The starting design is a 75-residue helical minibinder that lies against an MmcQ/YjbR family DNA-binding protein from Streptococcus. Every structure and binding effect described here comes from computation, not measurement.

Target sequence: MKAQDKIEFCKEVGQSLPGAKVYFRDGWDCFYFDLEGKYFAMMGVDEDAYITLKNNPDKNEELRQVYSDVIRPGYYTSKKHWNSIDLHAEEITSNMLEQLIKESYNLVFATLTKKGIVCLKQMKL

Starting binder sequence: QSLEEEIQELIKKLSDSEREQVRDFAEPLFRMYEDPNSEIDEETIEELREHLRRKFGNSIPGRILLLIIEMLFVN

The predicted pose of the binder on its target:
């Protein structure tokens, strides 16, 4: 499965999850997977195709030990709670991506409260 | 002078287009800051700064966004 096919697959998985919205931001050149204002994935689609996913720190470390060439501490994020997964790597299957996306979604879903803080309004942007 | 005050002074110098760019770039930063599992280390802060410099150079929008990173994740 080519990286571009994995990108489309990941978008489809994310969009299928209850309450999730998937959209692109030019400033960061990536897709954001958004659940009620909280991100559960970030996916780069250019020459550096990757998906950044949340998991518990012990699982993230285990994944990096097993997939040391293709799974790394998350780009632009908490290195403990997020991993970045190279979508070009053949050992990264669609089944694995679906499982990890759903795990990230479930972790973020468990953290939902009534509403988040809207700091952008206070900055008058 | 607080960082918020410096940011507000620079925001006054933005065109409407530049303001939209700053808003679009900054929103993920604020959402990351609000995440309770958002302890950001120095490596990540430098990744953010480098991406920002690549996107904005030394522009007024870039200066504002560097100050926002400073305000949210440093000090």
């Amino acid at each position: 499965m080519k990286a571009q096919d994995k990108i489309e697959f990941c978008k489809e998985v994310g969009q299928s999850l209850p309450g999730a919205k998937v959209y692109f931001r030019d400033g960061w050149d990536c897709f954001y997977f958004d659940l009620e204002g909280k991100y559960f994935a970030m996916m780069g689609v250019d020459e550096d195709a990757y998906i950044t996913l949340k998991n518990n720190p012990d699982k993230n470390e285990e994944l990096r030990q097993v997939y040391s060439d293709v799974i790394r501490p998350g780009y632009y994020t908490s290195k403990k709670h997020w991993n970045s997964i190279d979508l070009h790597a053949e050992e990264i299957t669609s089944n694995m991506l679906e499982q990890l996306i759903k795990e990230s979604y479930n972790l973020v879903f468990a953290t939902l409260t009534k509403k988040g803080i809207v700091c952008l309004k206070q900055m008058k942007l | 002078q607080s960082l918020e005050e410096e940011i507000q002074e620079l925001i006054k110098k933005l065109s409407d287009s530049e303001r939209e760019q700053v808003r679009d770039f900054a929103e993920p930063l604020f959402r990351m800051y609000e995440d309770p599992n958002s302890e950001i280390d120095e490596e990540t802060i430098e990744e953010l700064r480098e991406h920002l410099r690549r996107k904005f150079g030394n522009s007024i929008p870039g200066r504002i966004l560097l100050l926002i990173i400073e305000m949210l994740f440093v000090n």

The binder's second helix runs past target R25, W28 and Y39, and joins the first helix in covering the target's C-terminal end. The following loop and third helix face target Y76 to H81, with that helix also reaching W28. Each trial edits the template, meaning the best design so far.

## Trial 1: E47I

Is tighter or looser binding predicted after E47I? Looser. Binder E47, in the third helix, forms a salt bridge with target K79, rests against target Y76 and hydrogen-bonds to its backbone. Isoleucine offers neither charge nor a polar side chain, which plausibly explains the loss, though the variant cannot be placed reliably.

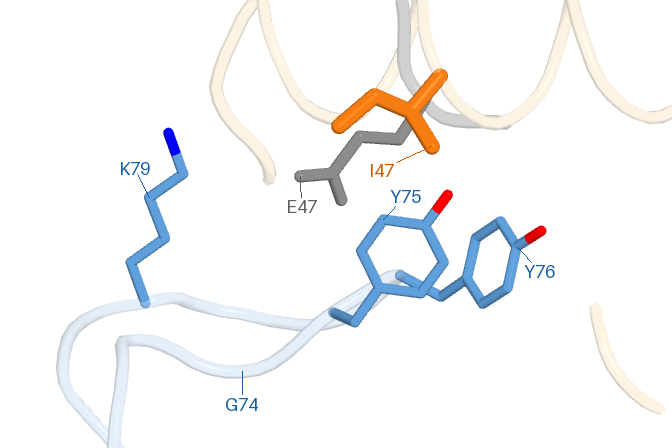
Binder E47I near target G74, Y75, Y76 and K79, with the old side chain gray, the new one orange and target residues blue. Only one of the repeated predictions is pictured each time, with dashes for its possible hydrogen bonds; a bond that most other predictions lack is treated as absent in the text.

## Trial 2: E39Q/T44S

Should E39Q/T44S be avoided? Not necessarily; it is predicted to be neutral. In the third helix, serine keeps T44's hydrogen bonds to target K79 and the T77 backbone, but no longer packs against T77. Loop position 39 only grazes the target with either residue. The shared hydroxyl may matter more than threonine's methyl group. The template stays.

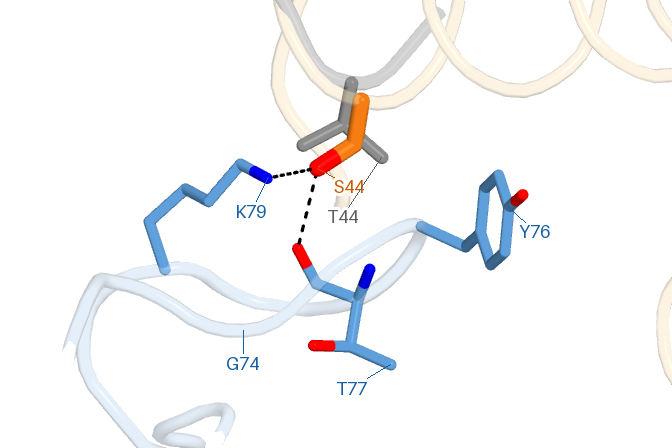
Binder T44S with target G74, Y76, T77 and K79.

## Trial 3: E39T

Is the E39T variant expected to bind more tightly or more loosely than the template? More loosely, with no dependable pose. Binder E39 only brushes target S78, K80 and H81, so its contacts do not explain the drop. Threonine's branching close to the backbone may suit this loop poorly.

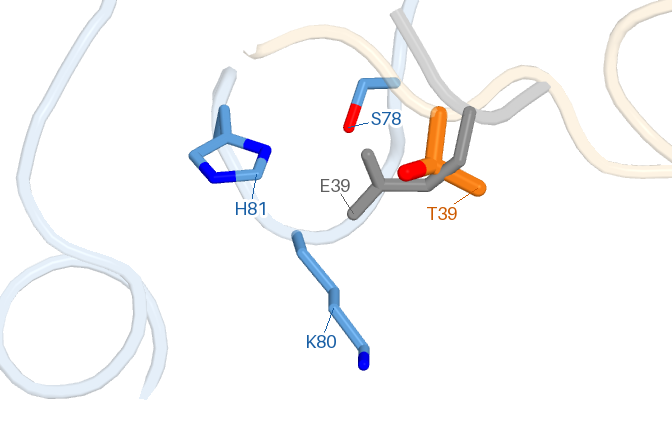
Binder E39T with target S78, K80 and H81.

## Trial 4: R23I/E34L

Does R23I/E34L strengthen binding? No, predicted binding stays about the same. In the second helix, R23 touches target L125 and hydrogen-bonds to its backbone, while E34 leans on target I117. Neither hydrophobic replacement keeps a steady contact, and binder I7 and Q8 lose target M123. These peripheral contacts appear dispensable, but the edits are not kept.

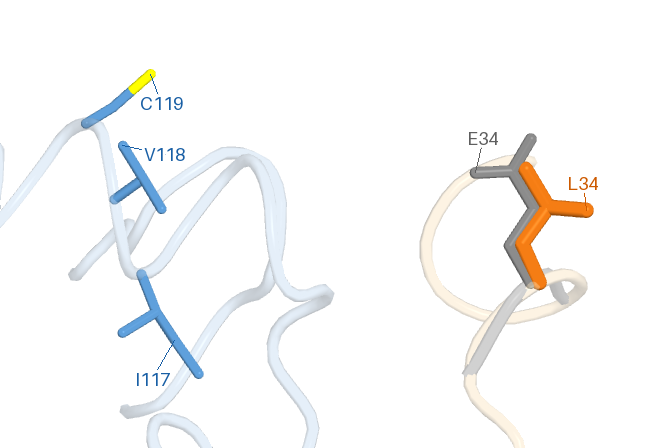
Binder E34L with target I117, V118 and C119.

## Trial 5: F25I/F30M

Tighter or looser binding after F25I/F30M? Neither, really, in the prediction. In the second helix, isoleucine preserves F25's packing on target G27 and W28 and its backbone hydrogen bond, and binder L52 now reaches W28. Methionine loses F30's contacts with target C119 and L120, and binder E27 loses its salt bridge to target R25. Gains and losses may cancel, and the template stands.

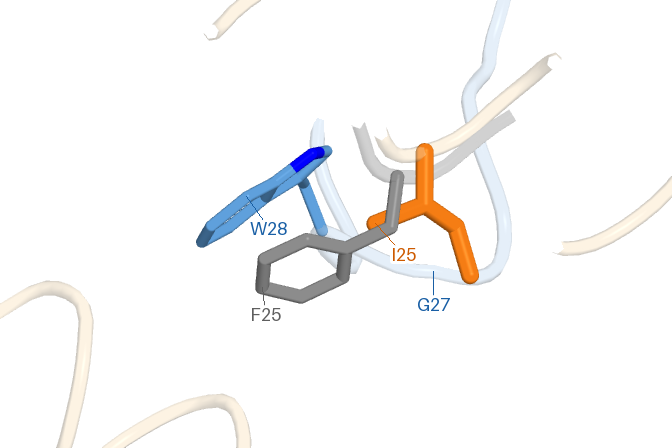
Binder F25I with target G27 and W28.

## Trial 6: E27D/E39L

Should E27D/E39L be avoided? Yes, predicted binding drops, and the pose becomes uncertain. Binder E27, in the second helix, pairs with the charge of target R25 and touches target L120. Aspartate may be too short to do both, while leucine puts a nonpolar group by a polar target loop. Either edit could be responsible.

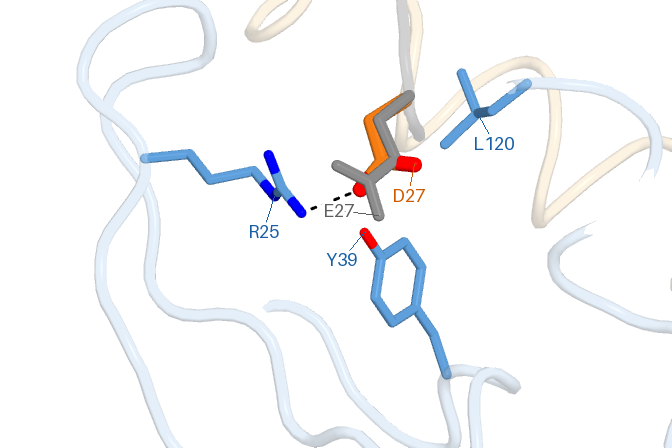
Binder E27D with target R25, Y39 and L120.

## Trial 7: N37D

Does the N37D variant bind more tightly or more loosely than the template? More tightly, by the computation. Loop residue N37 only rests against target H81. Aspartate keeps that contact, adds a salt bridge to target K54 and gains backbone hydrogen bonds with target S78 and H81. Adding charge with little change of shape probably anchors the loop beside the lysine. N37D enters the template.

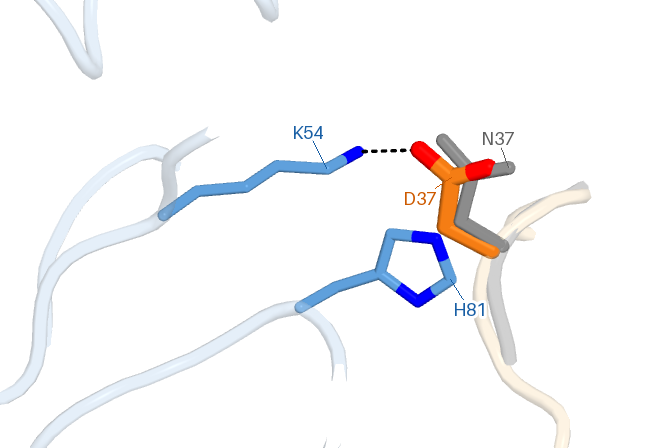
Binder N37D with target K54 and H81.

## Trial 8: E4G

Does E4G strengthen binding? No, predicted binding gets much weaker, and no trustworthy pose emerges. Binder E4 hardly meets target M123, so lost contact is an unlikely explanation. Glycine favors helices poorly and may loosen the start of the first helix.

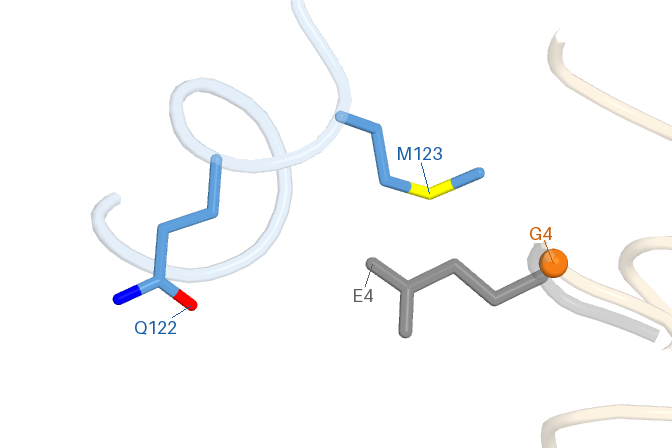
Binder E4G with target Q122 and M123.

## Trial 9: D24E/L48Q

Is binding modelled as tighter or looser after D24E/L48Q? Looser, and the variant's placement is unclear. Binder D24, in the second helix, forms a salt bridge with target R25 and a hydrogen bond to the target G27 backbone. L48, in the third, sits against target W28 and Y76. A longer acid could misalign the polar contacts, and glutamine could suit the aromatic patch poorly, but the effects cannot be separated.

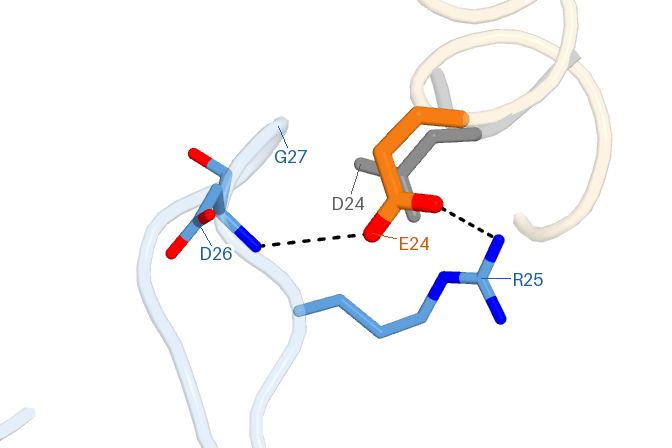
Binder D24E with target R25, D26 and G27.

## Trial 10: P28L

Should P28L be avoided? Yes, predicted binding falls sharply. Binder P28, in the second helix, nestles among target R25, W28, Y32 and Y39. Leucine is also nonpolar, but it may crowd this site or alter a helix shape set by proline. Without a reliable pose for the variant, both remain inferences.

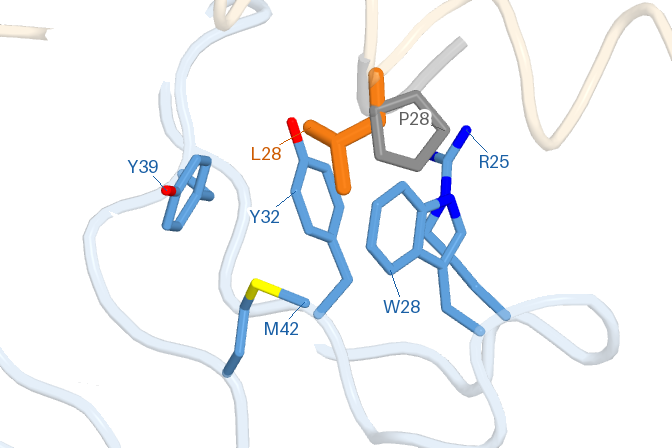
Binder P28L with target R25, W28, Y32, Y39 and M42.

## Trial 11: E4P/P28M

Is the E4P/P28M variant predicted to bind more tightly or more loosely than the template? Far more loosely, with no credible pose. Proline could disturb the first helix where E4 skims target M123, and methionine is much longer than the proline fitted against the target's aromatic rings. Both positions have already proved sensitive alone, so neither can be singled out.

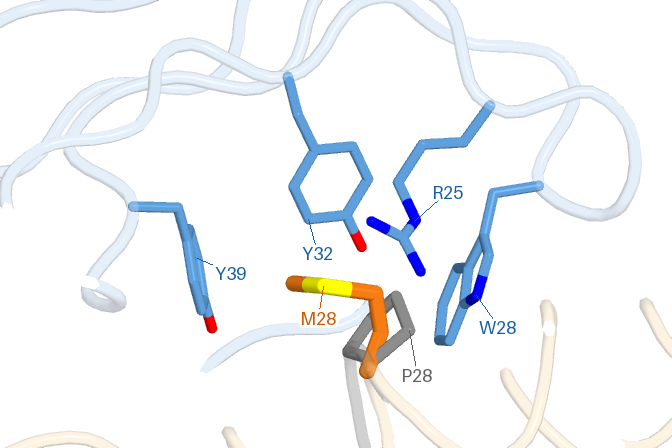
Binder P28M with target R25, W28, Y32 and Y39.

## Trial 12: F25I/E39D

Does F25I/E39D strengthen binding? Yes, the prediction is stronger binding. E39 just brushes target S78, whereas the shorter aspartate hydrogen-bonds to target S78 and H81 and forms a salt bridge with target K80. I25 retains the contacts with target G27 and W28, and binder L52 again gains W28, though binder H51 loses its hydrogen bond to target Y76. The new polar contacts are an appealing explanation, but neither edit is tested alone. Both are carried forward.

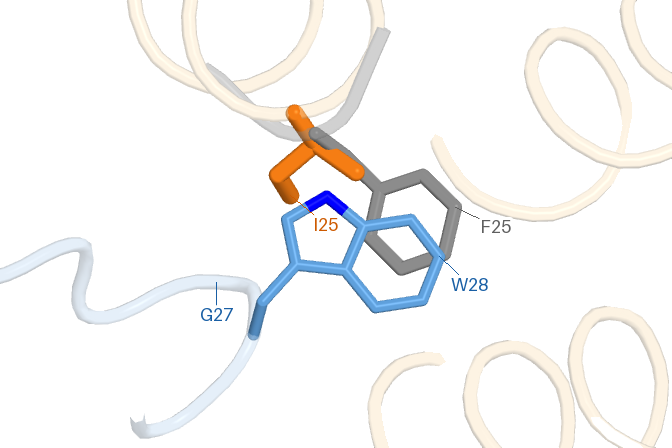
Binder F25I beside target G27 and W28.

## Trial 13: I40M

Tighter or looser binding after I40M? Looser, according to the model. Loop residue I40 lies against target T77 and S78, while methionine keeps only T77. The compact, branched isoleucine probably fills this spot better than a long, flexible chain.

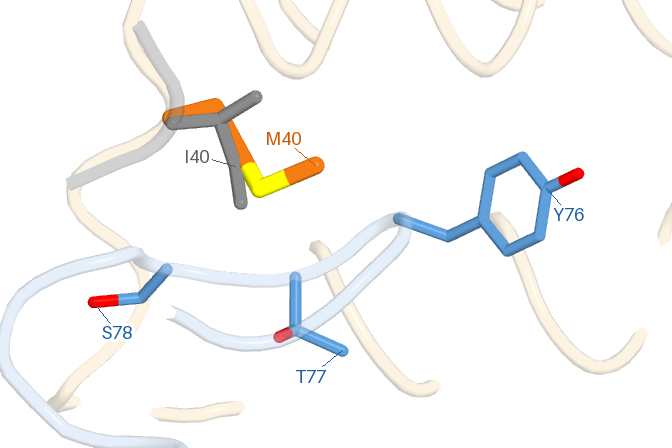
Binder I40M with target Y76, T77 and S78.

## Trial 14: R19E/H51I

Should R19E/H51I be avoided? Yes, computed binding drops steeply, and the pose is unreliable. Binder H51, in the third helix, packs against target W28 and hydrogen-bonds to the target G27 backbone, a bond that isoleucine's side chain cannot make. R19, in the second helix, makes only glancing contact with target K124 in this template. That points toward H51I, although the charge reversal may also contribute.

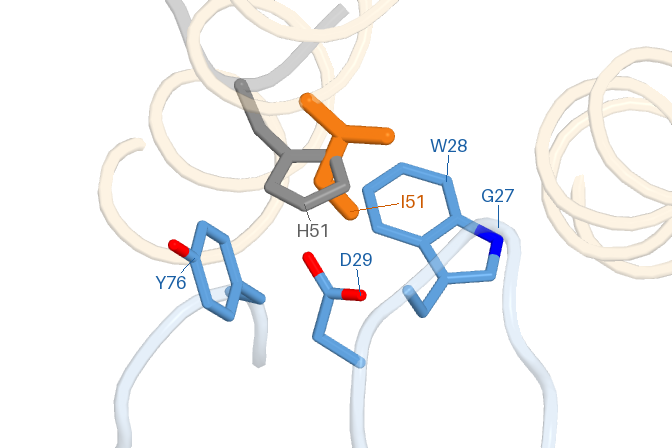
Binder H51I, laid onto the earlier design's pose, with target G27, W28, D29 and Y76.

## Trial 15: R31T/G62I

Does the R31T/G62I variant bind more tightly or more loosely than the template? More tightly, the calculation suggests. Binder R31, in the second helix, forms a salt bridge with target D34 and touches target G37 and Y39, but sits near the like charge of target R25. Threonine keeps only the Y39 contact. Position 62, in the fourth helix, has no steady target contact before or after.

Elsewhere, binder E4, K55 and F56 gain packing on target M123, D29 and G27, respectively, while binder P28 loses W28. Relief of repulsion, a firmer fourth helix, or both could explain the gain. The pair joins the template.

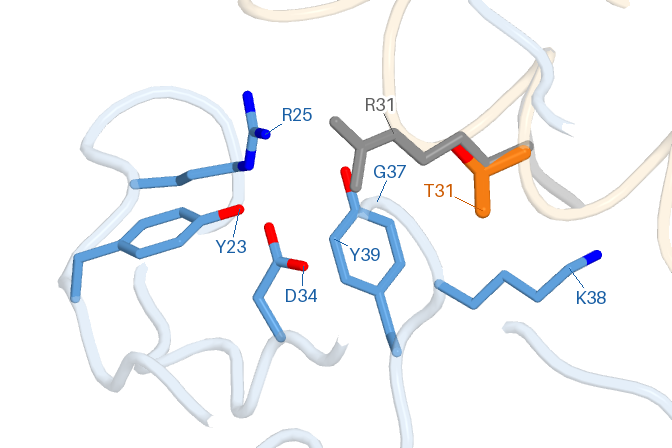
Binder R31T with target Y23, R25, D34, G37, K38 and Y39.

## Trial 16: I25F/F30V

Does I25F/F30V strengthen binding? No, it is predicted to weaken it greatly. Valine keeps F30's contacts with target C119 and L120 but falls short of M123. Phenylalanine at 25 makes the same contacts as isoleucine, yet binder L52 and F56 lose target W28 and G27. Since earlier templates carry F25, the smaller residue at 30 is a suspect, but the edits may act together.

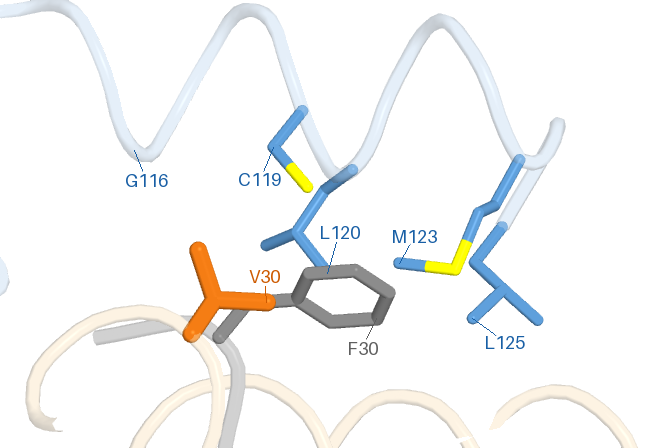
Binder F30V with target G116, C119, L120, M123 and L125.

## Trial 17: D35N/K55R

Is tighter or looser binding expected after D35N/K55R? Looser. Loop residue D35 forms a salt bridge with target K54, which neutral asparagine scarcely touches. In the third helix, arginine keeps K55's salt bridge to target D29 and adds one to target D26, but gives up packing on target G27 and D29. The added charge pair apparently does not repay the combined losses.

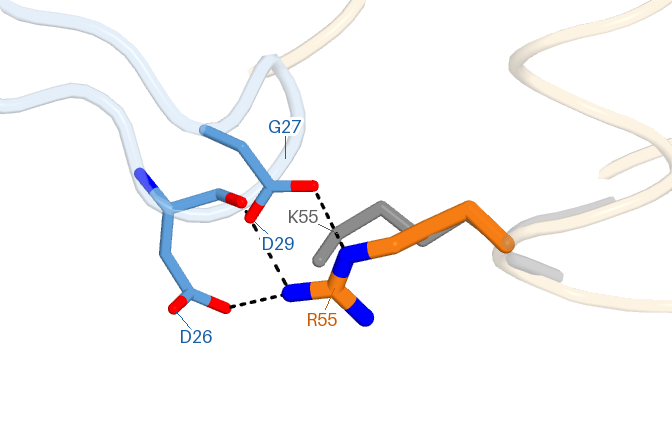
Binder K55R with target D26, G27 and D29.

## Trial 18: A26K/P28Q

Should A26K/P28Q be avoided? Yes, predicted binding declines severely, leaving no convincing pose. Lysine adds bulk and charge where A26, in the second helix, barely reaches target L125. Glutamine replaces the proline seated against target R25, Y32 and Y39. Every variant lacking that proline fares badly, so its loss may be enough, though A26K is not tested alone.

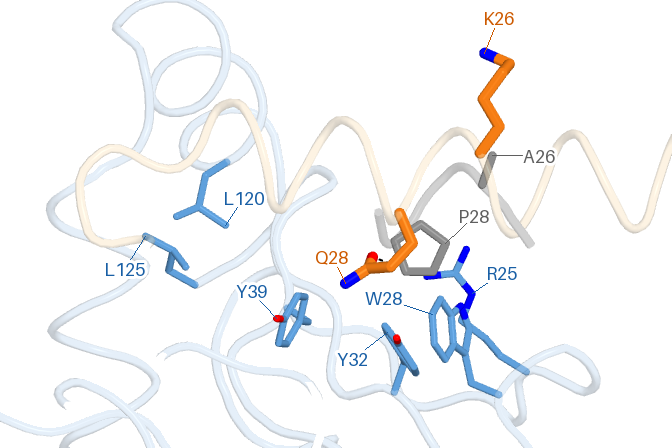
Binder P28Q and A26K with target R25, W28, Y32, Y39, L120 and L125.

## The final design

The best design carries F25I/R31T/N37D/E39D/G62I. It is predicted to bind far better than the start, with a confidently modelled interface.

Final binder sequence: QSLEEEIQELIKKLSDSEREQVRDIAEPLFTMYEDPDSDIDEETIEELREHLRRKFGNSIPIRILLLIIEMLFVN

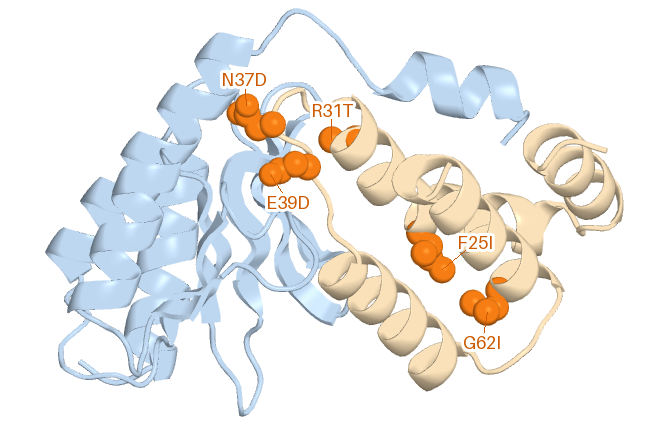
The final complex, with the target pale blue, the binder pale orange and side chains that differ from the start as orange spheres.

The predictions favor a close nonpolar fit around the target's aromatic residues. Binder P28 sits against target Y32 and Y39, while I25, L29, L48, H51 and L52 cover target W28. A large hydrophobic residue, F30, spans target C119, L120 and M123, and branched I40 suits target T77 and S78.

They also favor acids facing the target's basic residues: aspartates at binder 35 and 37 for K54, aspartate at 39 for K80, glutamate at 47 for K79, and D24 and E27 for R25. Binder K55 complements target D29. Threonine at 31 and isoleucine at 62 are favored as a pair.

The predictions argue against replacing binder P28 with longer side chains, putting glycine at 4, threonine at 39 or methionine at 40, and making 47 nonpolar. Shrinking F30 to valine or removing the polar ring of H51 also looks risky, although those warnings rest on paired edits.